# Nanobody mutations against a DUF4314 domain-containing protein

The target is a bacterial DUF4314 domain-containing protein: MTLAEILRAVDEGLPVHWQNPGYLVERPVGGDACVIRSLCTGHCIGLTWADGVTLNGKEEEFFVGDGTTLLPVM

The starting nanobody, numbered sequentially like the target, is: EVQLQASGGGFVQPGGSLRLSCAASGYIDSIEIVGWFRQAPGKEREFVSAIFWHLFNPTYYADSVKGRFTISRDNSKNTVYLQMNSLRAEDTATYYCAPRLSPYPSARDEDYDYWGQGTQVTVSS

Structure prediction before any mutation:
Amino acid sequence: MTLAEILRAVDEGLPVHWQNPGYLVERPVGGDACVIRSLCTGHCIGLTWADGVTLNGKEEEFFVGDGTTLLPVM
Amino acid sequence: EVQLQASGGGFVQPGGSLRLSCAASGYIDSIEIVGWFRQAPGKEREFVSAIFWHLFNPTYYADSVKGRFTISRDNSKNTVYLQMNSLRAEDTATYYCAPRLSPYPSARDEDYDYWGQGTQVTVSS
């Protein structure tokens, strides 16, 4: 997915993942630039570089989930 | 406050190798990214490499060092390393490491804080 496709999907409420369903693209509360969150640890990296246009990852690594939320298993 | 201390500089012949260390102390939980920069006399400070502090290890390199330098992290020692191979005369500089408290990568030195002292690397025949 391109950056524009990712941002549109997130804003439409679709789950966007990076590499696997354990990473989720999110727009933080307050309207800051999107992040990629590890669902296992809660740590984030930016979706883009500080320039807001350089994607932090390969386009082929991003995909829309099937609508199933992956929950951590204890 | 977080503090980063660069070390491991020295004199080396062209084609040689050095490993720099960046030891973190203080409130290290605030660190999101560690960046390496260098400054040769009379030149602007330039981006070399960066790594995320916490989770996964996406790594970044300036084009001039890509394939020759490798950045890594040892969580047990709160230390970031820069392995420099195939060194050239143009790699001669003072090397600095600095933290970025934002999760959005940057190659601009103004986006990094808490600059410590650098370590001198001199590549000469």
């Amino acid at each position: 997915m391109t950056l524009a496709e990712i941002l549109r999907a997130v804003d439409e409420g679709l789950p966007v993942h990076w590499q696997n369903p354990g990473y989720l693209v999110e727009r933080p509360v307050g309207g800051d630039a999107c992040v990629i969150r590890s669902l296992c640890t809660g740590h984030c990296i930016g979706l883009t570089w500080a320039d807001g246009v350089t994607l932090n990852g390969k386009e082929e690594e991003f995909f829309v989930g099937d609508g199933t939320t992956l929950l951590p298993v204890m | 406050e977080v503090q980063l201390q660069a070390s491991g500089g020295g004199f080396v012949q062209p084609g040689g190798s050095l490993r720099l260390s960046c030891a973190a102390s203080g409130y290290i939980d605030s660190i999101e990214i560690v960046g390496w920069f260098r400054q040769a006399p009379g030149k602007e400070r330039e981006f070399v490499s960066a790594i995320f502090w916490h989770l996964f290890n996406p790594t970044y390199y300036a084009d001039s060092v890509k394939g020759r330098f490798t950045i890594s992290r040892d969580n047990s020692k709160n230390t970031v390393y820069l392995q420099m191979n195939s060194l050239r005369a143009e790699d001669t500089a003072t090397y600095y490491c600095a933290p970025r408290l934002s999760p959005y990568p940057s190659a601009r030195d103004e986006d990094y804080d808490y600059w410590g002292q650098g370590t001198q690397v001199t590549v000469s025949s």

Every structure and every effect on binding described here comes from computer prediction, not from measurement.

## F56G and D111N

What happens when the binder's Phe56 shrinks to glycine and its Asp111 becomes asparagine? Phe56, in CDR2, has no consistent target contact, and Asp111, in CDR3, only grazes the target's Ala50.

The pair is predicted to diminish binding greatly, and no reliable bound structure emerges. The old contacts do not explain this, though glycine may make CDR2 too flexible.

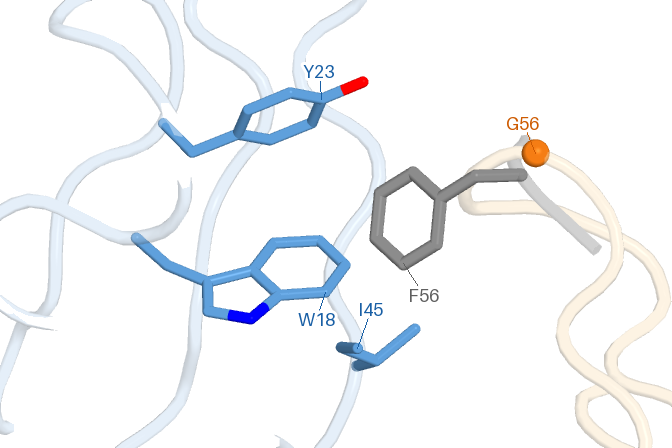
F56G laid onto the earlier design's pose, with the old side chain gray, the new residue orange and the target's Trp18, Tyr23 and Ile45 blue. Each close-up shows one of several predicted models, with close polar atoms joined by dashes; the text counts only contacts that most of the models share.

## F56Y and P105S

How does the binder fare with a hydroxyl added to Phe56 and serine replacing Pro105? This CDR3 proline rests against the target's Trp49 and shares a backbone hydrogen bond with its Ala50.

The variant is computed to be highly unfavorable and cannot be placed on the target with confidence. Serine offers a tryptophan little nonpolar surface, which may matter, but F56Y could also contribute.

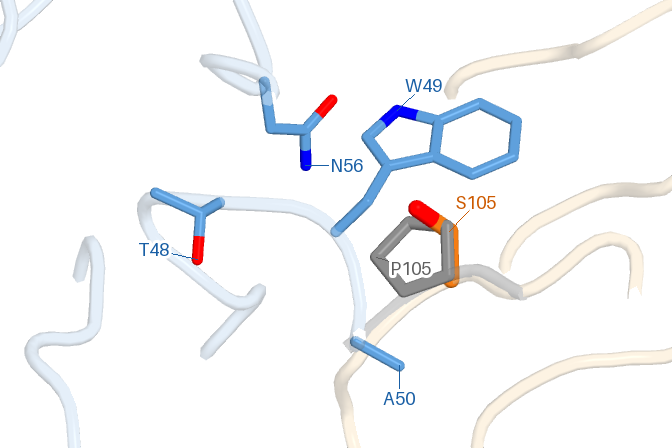
P105S laid onto the earlier design's pose, near the target's Thr48, Trp49, Ala50 and Asn56.

## F52Y and S106Y

What does tyrosine do at binder positions 52 and 106? Phe52, in CDR2, lies against the target's Ile45, while Ser106, in CDR3, just brushes its Trp49 and Ala50.

Together the mutations are predicted to diminish binding sharply, leaving the pose uncertain. A large ring may not fit in place of the small serine, although neither mutation is tested alone.

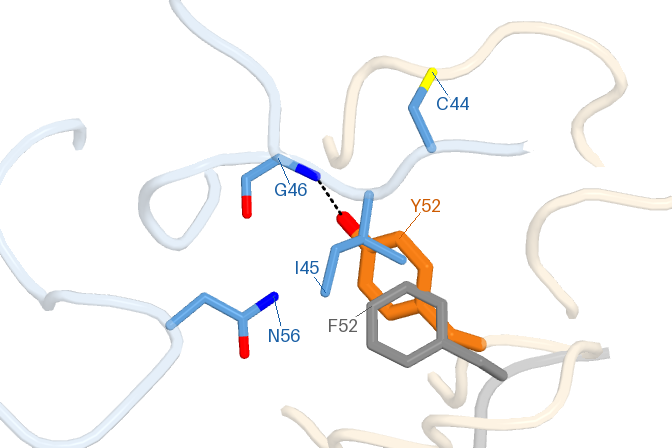
F52Y near the target's Cys44, Ile45, Gly46 and Asn56.

## P58D and S106D

What is the effect of an aspartate in each of these two loops? The binder's Pro58, in CDR2, skims the target's Ile45, and Ser106 lightly touches its Trp49 and Ala50.

The result is computed to be very unfavorable. Asp58 meets the target's Trp18, Asp106 meets its Ala50, and the binder's Phe56 reaches its Cys44. Added contact need not help: holding charges against nonpolar groups probably costs more than it returns.

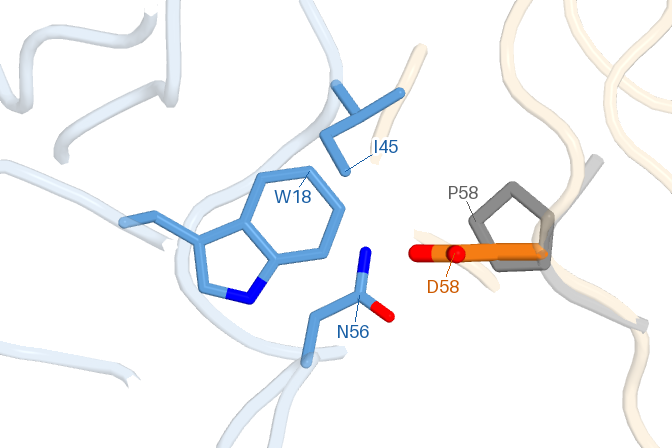
P58D near the target's Trp18, Ile45 and Asn56.

## F56M and P105T

What follows from methionine at binder position 56 and threonine at 105? Phe56 has no regular partner, whereas Pro105 contacts the target's Trp49 and hydrogen-bonds to its Ala50 backbone.

These mutations are predicted to diminish binding steeply, with no dependable pose. Threonine, like serine, may be a poor partner for Trp49, but position 56 has again changed too. The starting design remains the best design so far.

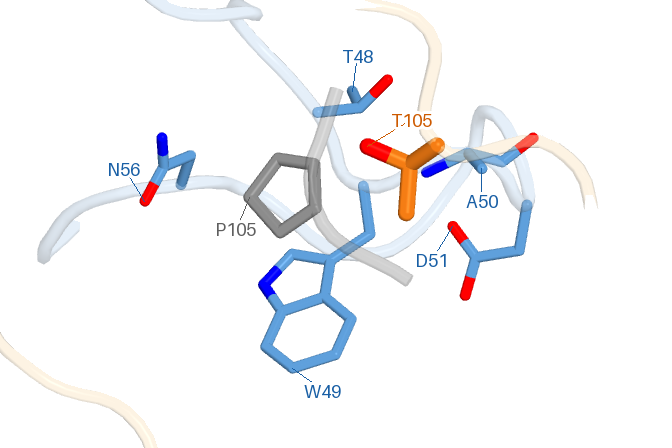
P105T laid onto the earlier design's pose, near the target's Thr48, Trp49, Ala50, Asp51 and Asn56.

## N57P and A107R

How does the binder respond to proline at 57 in CDR2 and arginine at 107 in CDR3? Asn57 makes no lasting target contact, and Ala107 only grazes the target's Trp49.

This pair is predicted to boost binding, and both mutations are carried forward. Pro57 settles against the target's Trp18 and Arg107 against its Trp49. The binder's Leu55 leaves the target's His43, while Phe56 gains that residue along with Ser38 and Cys44. Proline may hold CDR2 in a shape that presents Phe56, and arginine often pairs well with aromatic rings, so either could be responsible.

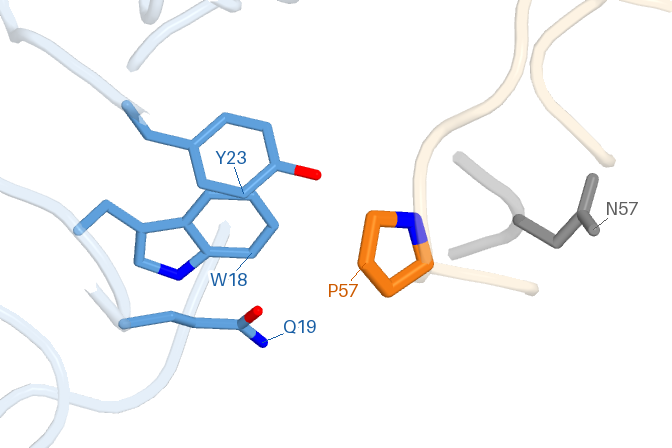
N57P near the target's Trp18, Gln19 and Tyr23.

## H54F and P105M

What comes of phenylalanine at binder position 54, in CDR2, and methionine at 105? In the best design so far, His54 leans on the target's His43, and Pro105 touches its Trp49 and Asn56 while bonding to the Ala50 backbone.

The variant is computed to be unfavorable. Phe54 keeps His43, and Met105 keeps Trp49 and the backbone bond, though not Asn56. The binder's Leu55 gains the target's Tyr23 and Ile45, but Phe56 loses Tyr23, Ser38 and His43. That shift in CDR2 may be the cost.

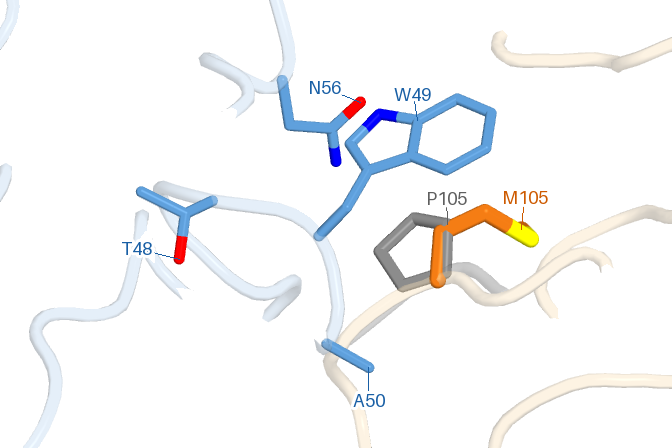
P105M near the target's Thr48, Trp49, Ala50 and Asn56.

## P105T and D111W

What if binder position 105 takes threonine while 111 takes tryptophan? Pro105 engages the target's Trp49, Ala50 and Asn56, and Asp111 hardly reaches Ala50.

A large loss of binding is predicted, and no trustworthy complex forms. Threonine has now fared badly with two different partners, which casts suspicion on it, though the bulky tryptophan could also disturb CDR3.

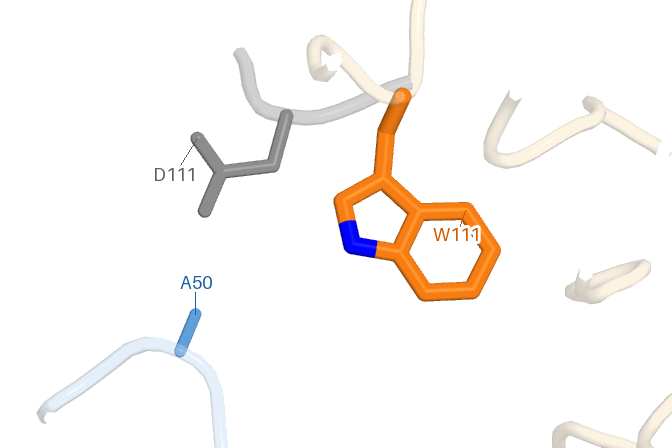
D111W laid onto the earlier design's pose, near the target's Ala50.

## P57D and P105M

How does methionine at binder position 105 do alongside aspartate at 57? The outgoing Pro57 sits against the target's Trp18, and Pro105 meets its Trp49, Ala50 and Asn56.

Predicted binding is essentially unchanged, and neither mutation is kept. Asp57 merely brushes the target's Gln19, Met105 retains Trp49 and the Ala50 backbone bond, and the binder's Phe52 picks up the target's Asn56. Methionine therefore seems tolerable, which points toward H54F as the earlier liability. Pro57 also appears replaceable, unless the two effects cancel.

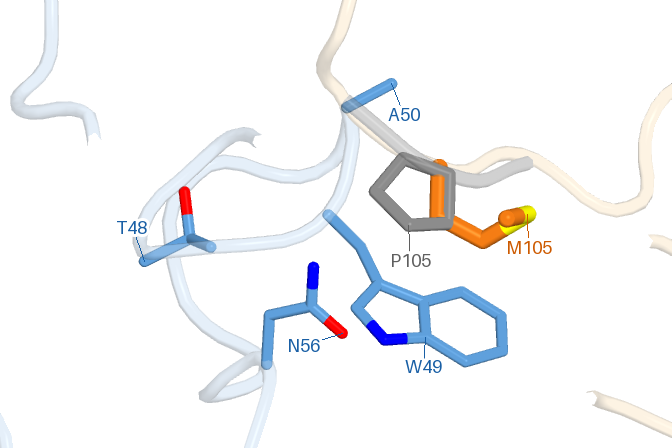
P105M near the target's Thr48, Trp49, Ala50 and Asn56.

## Y104E and S106A

What do glutamate at 104 and alanine at 106 do to the binder's CDR3? Tyr104 hydrogen-bonds to the backbone of the target's Ala33 and lies against Ala33, Val35, Gly46 and Ala50. Ser106 skims the target's Trp49 and Ala50.

The pair is computed to be about neutral and is not adopted. Glu104 lies along the target's Thr48, Trp49 and Ala50, and Ala106 stays as peripheral as serine was. Glutamate's new contacts may offset the loss of tyrosine's.

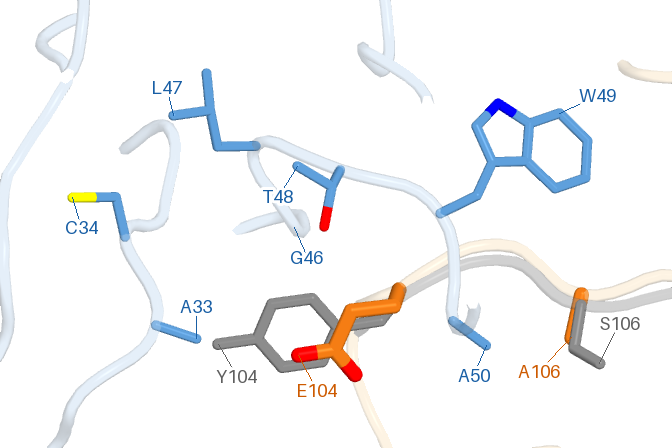
Y104E and S106A near the target's Ala33, Cys34 and Gly46 through Ala50.

## Y104D and P105V

What happens with aspartate at binder position 104 and valine at 105? Tyr104 spans the target's Ala33, Val35, Gly46 and Ala50, next to Pro105 on its Trp49 and Asn56.

This combination is predicted to diminish binding severely. Asp104 reaches only Trp49 and Ala50, while Val105 keeps Trp49 and the Ala50 backbone bond but loses Asn56. Aspartate may be too short to substitute as glutamate does, and valine, branched near the backbone like threonine, may suit this loop poorly.

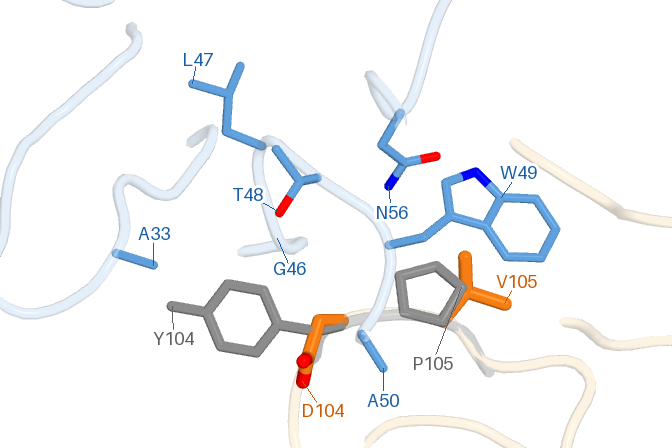
Y104D and P105V near the target's Ala33, Gly46 through Ala50, and Asn56.

## P103N and P105G

What results when asparagine and glycine replace these two CDR3 prolines? The binder's Pro103 rests on the target's Ile45 and makes a backbone hydrogen bond with its Gly46. Pro105 does likewise with Trp49 and Ala50.

The change is computed to be strongly unfavorable, and the binder finds no convincing position. Removing both rings probably loosens the segment that makes these bonds, besides stripping away nonpolar surface.

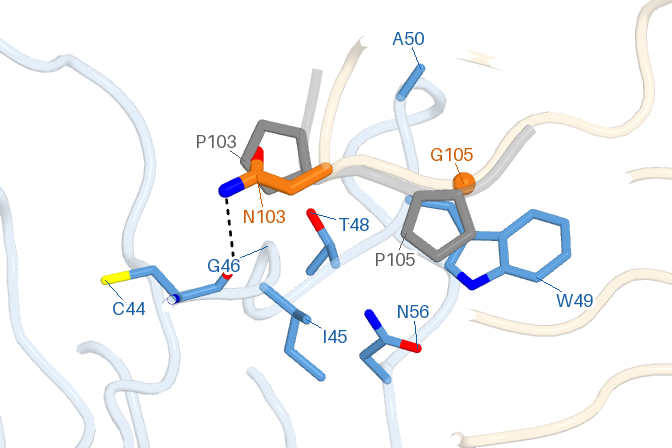
P103N and P105G near the target's Cys44, Ile45, Gly46, Thr48, Trp49, Ala50 and Asn56.

## F56W and Y104I

How do tryptophan at binder position 56 and isoleucine at 104 compare with the current rings? Phe56 now contacts the target's Tyr23, Ser38, His43, Cys44 and Ile45, and Tyr104 covers its Ala33, Val35, Gly46 and Ala50.

The variant is predicted to diminish binding greatly, and its placement is unreliable. Tryptophan may overfill the site, or isoleucine may lack the necessary reach and polar tip.

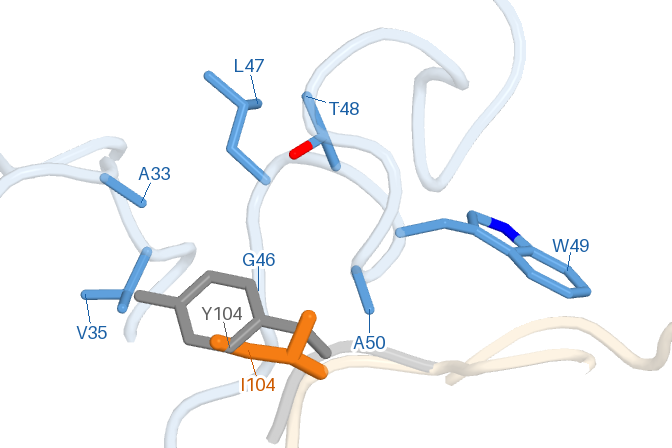
Y104I near the target's Ala33, Val35 and Gly46 through Ala50.

## E32N and Y104F

What is the effect of removing the binder's Tyr104 hydroxyl while Glu32 becomes asparagine? Tyr104 hydrogen-bonds to the target's Ala33 backbone, and Glu32, in CDR1, only grazes its Cys44.

The pair is computed to be unfavorable. Asn32 stays marginal, and Phe104 keeps the target's Ala33, Gly46 and Ala50 but loses Val35 and the hydrogen bond. Unlike glutamate, it gains nothing in exchange, which may explain the drop, though E32N could share the blame.

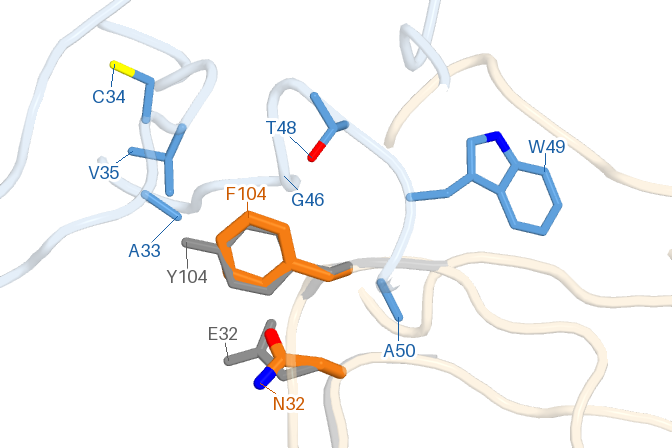
Y104F and E32N near the target's Ala33, Cys34, Val35, Gly46, Thr48, Trp49 and Ala50.

## F52Y and P105Y

What does tyrosine do at binder positions 52 and 105? Phe52 contacts the target's Ile45, and Pro105 contacts its Trp49 and Asn56 while bonding to the Ala50 backbone.

These mutations are predicted to boost binding, and both join the best design so far. Tyr52 keeps Ile45 and adds a hydrogen bond to the target's Asn56. Tyr105 keeps the backbone bond and lies against Trp49, which the binder's Tyr60 and Arg107 no longer contact. The added bond and the aromatic pairing could each help. In hindsight, S106Y is the likelier problem in the earlier F52Y variant, although the background differs.

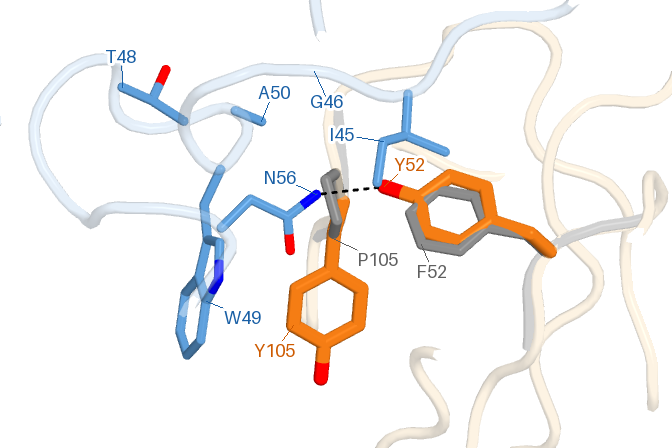
P105Y and F52Y near the target's Ile45, Gly46, Thr48, Trp49, Ala50 and Asn56.

## Y52L and Y105V

What if leucine and valine replace those tyrosines? The binder's Tyr52 touches the target's Ile45 and bonds to its Asn56, while Tyr105 engages its Trp49 and Ala50.

The swap is computed to be highly unfavorable. Leu52 keeps Ile45 but loses the hydrogen bond. Val105 touches Ile45 and Trp49 and retains the backbone bond, while the binder's Phe56 gains the target's Trp18 and Tyr60 regains Trp49. These additions apparently cannot replace the two rings and the bond to Asn56.

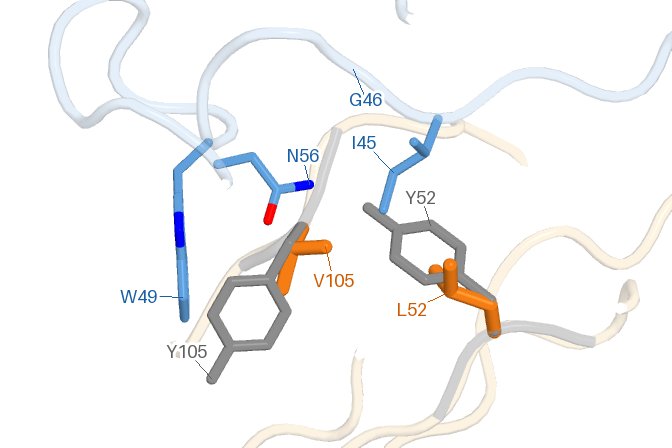
Y105V and Y52L near the target's Ile45, Gly46, Trp49 and Asn56.

## The final design

The best design overall carries F52Y, N57P, P105Y and A107R. It has a confidently modelled interface and is predicted to bind far better than the starting nanobody.

Its sequence is: EVQLQASGGGFVQPGGSLRLSCAASGYIDSIEIVGWFRQAPGKEREFVSAIYWHLFPPTYYADSVKGRFTISRDNSKNTVYLQMNSLRAEDTATYYCAPRLSPYYSRRDEDYDYWGQGTQVTVSS

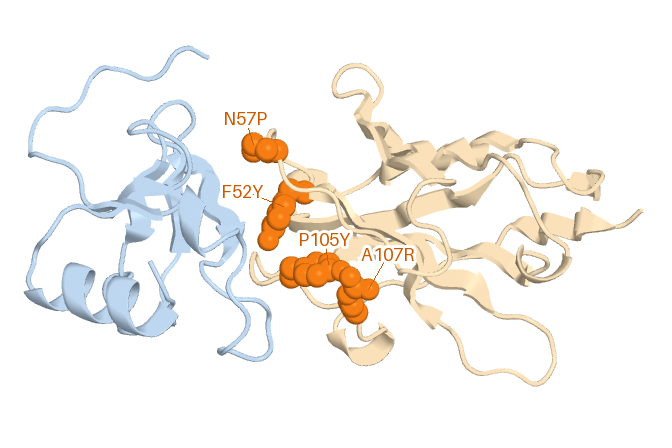
The final complex, with the target pale blue, the binder pale orange and the side chains that differ from the start as orange spheres.

## What this target wants from a binder

The predictions favor a CDR3 that makes backbone hydrogen bonds to the target's Gly46 and Ala50, with Pro103 against its Ile45. At binder position 104 they favor tyrosine, which reaches the target's Ala33 and Val35, though glutamate appears tolerable. At 105, facing the target's Trp49, tyrosine features in the best design, and proline and methionine seem workable.

In CDR2, the predictions favor Tyr52 against the target's Ile45, His54 against its His43, Phe56 across its Tyr23, Ser38 and His43 through Ile45, and Pro57 and Pro58 against its Trp18. The binder's Tyr52 and framework Tyr60 both supply hydrogen bonds to the target's Asn56.

They disfavor glycine, serine, threonine or valine at binder position 105, aspartate, isoleucine or phenylalanine at 104, tyrosine or aspartate at 106, and every tested replacement of His54, Phe56, Pro58, Pro103 or Asp111. Because all mutations come in pairs, these preferences are inferences, firmest where a substitution fares alike with different partners.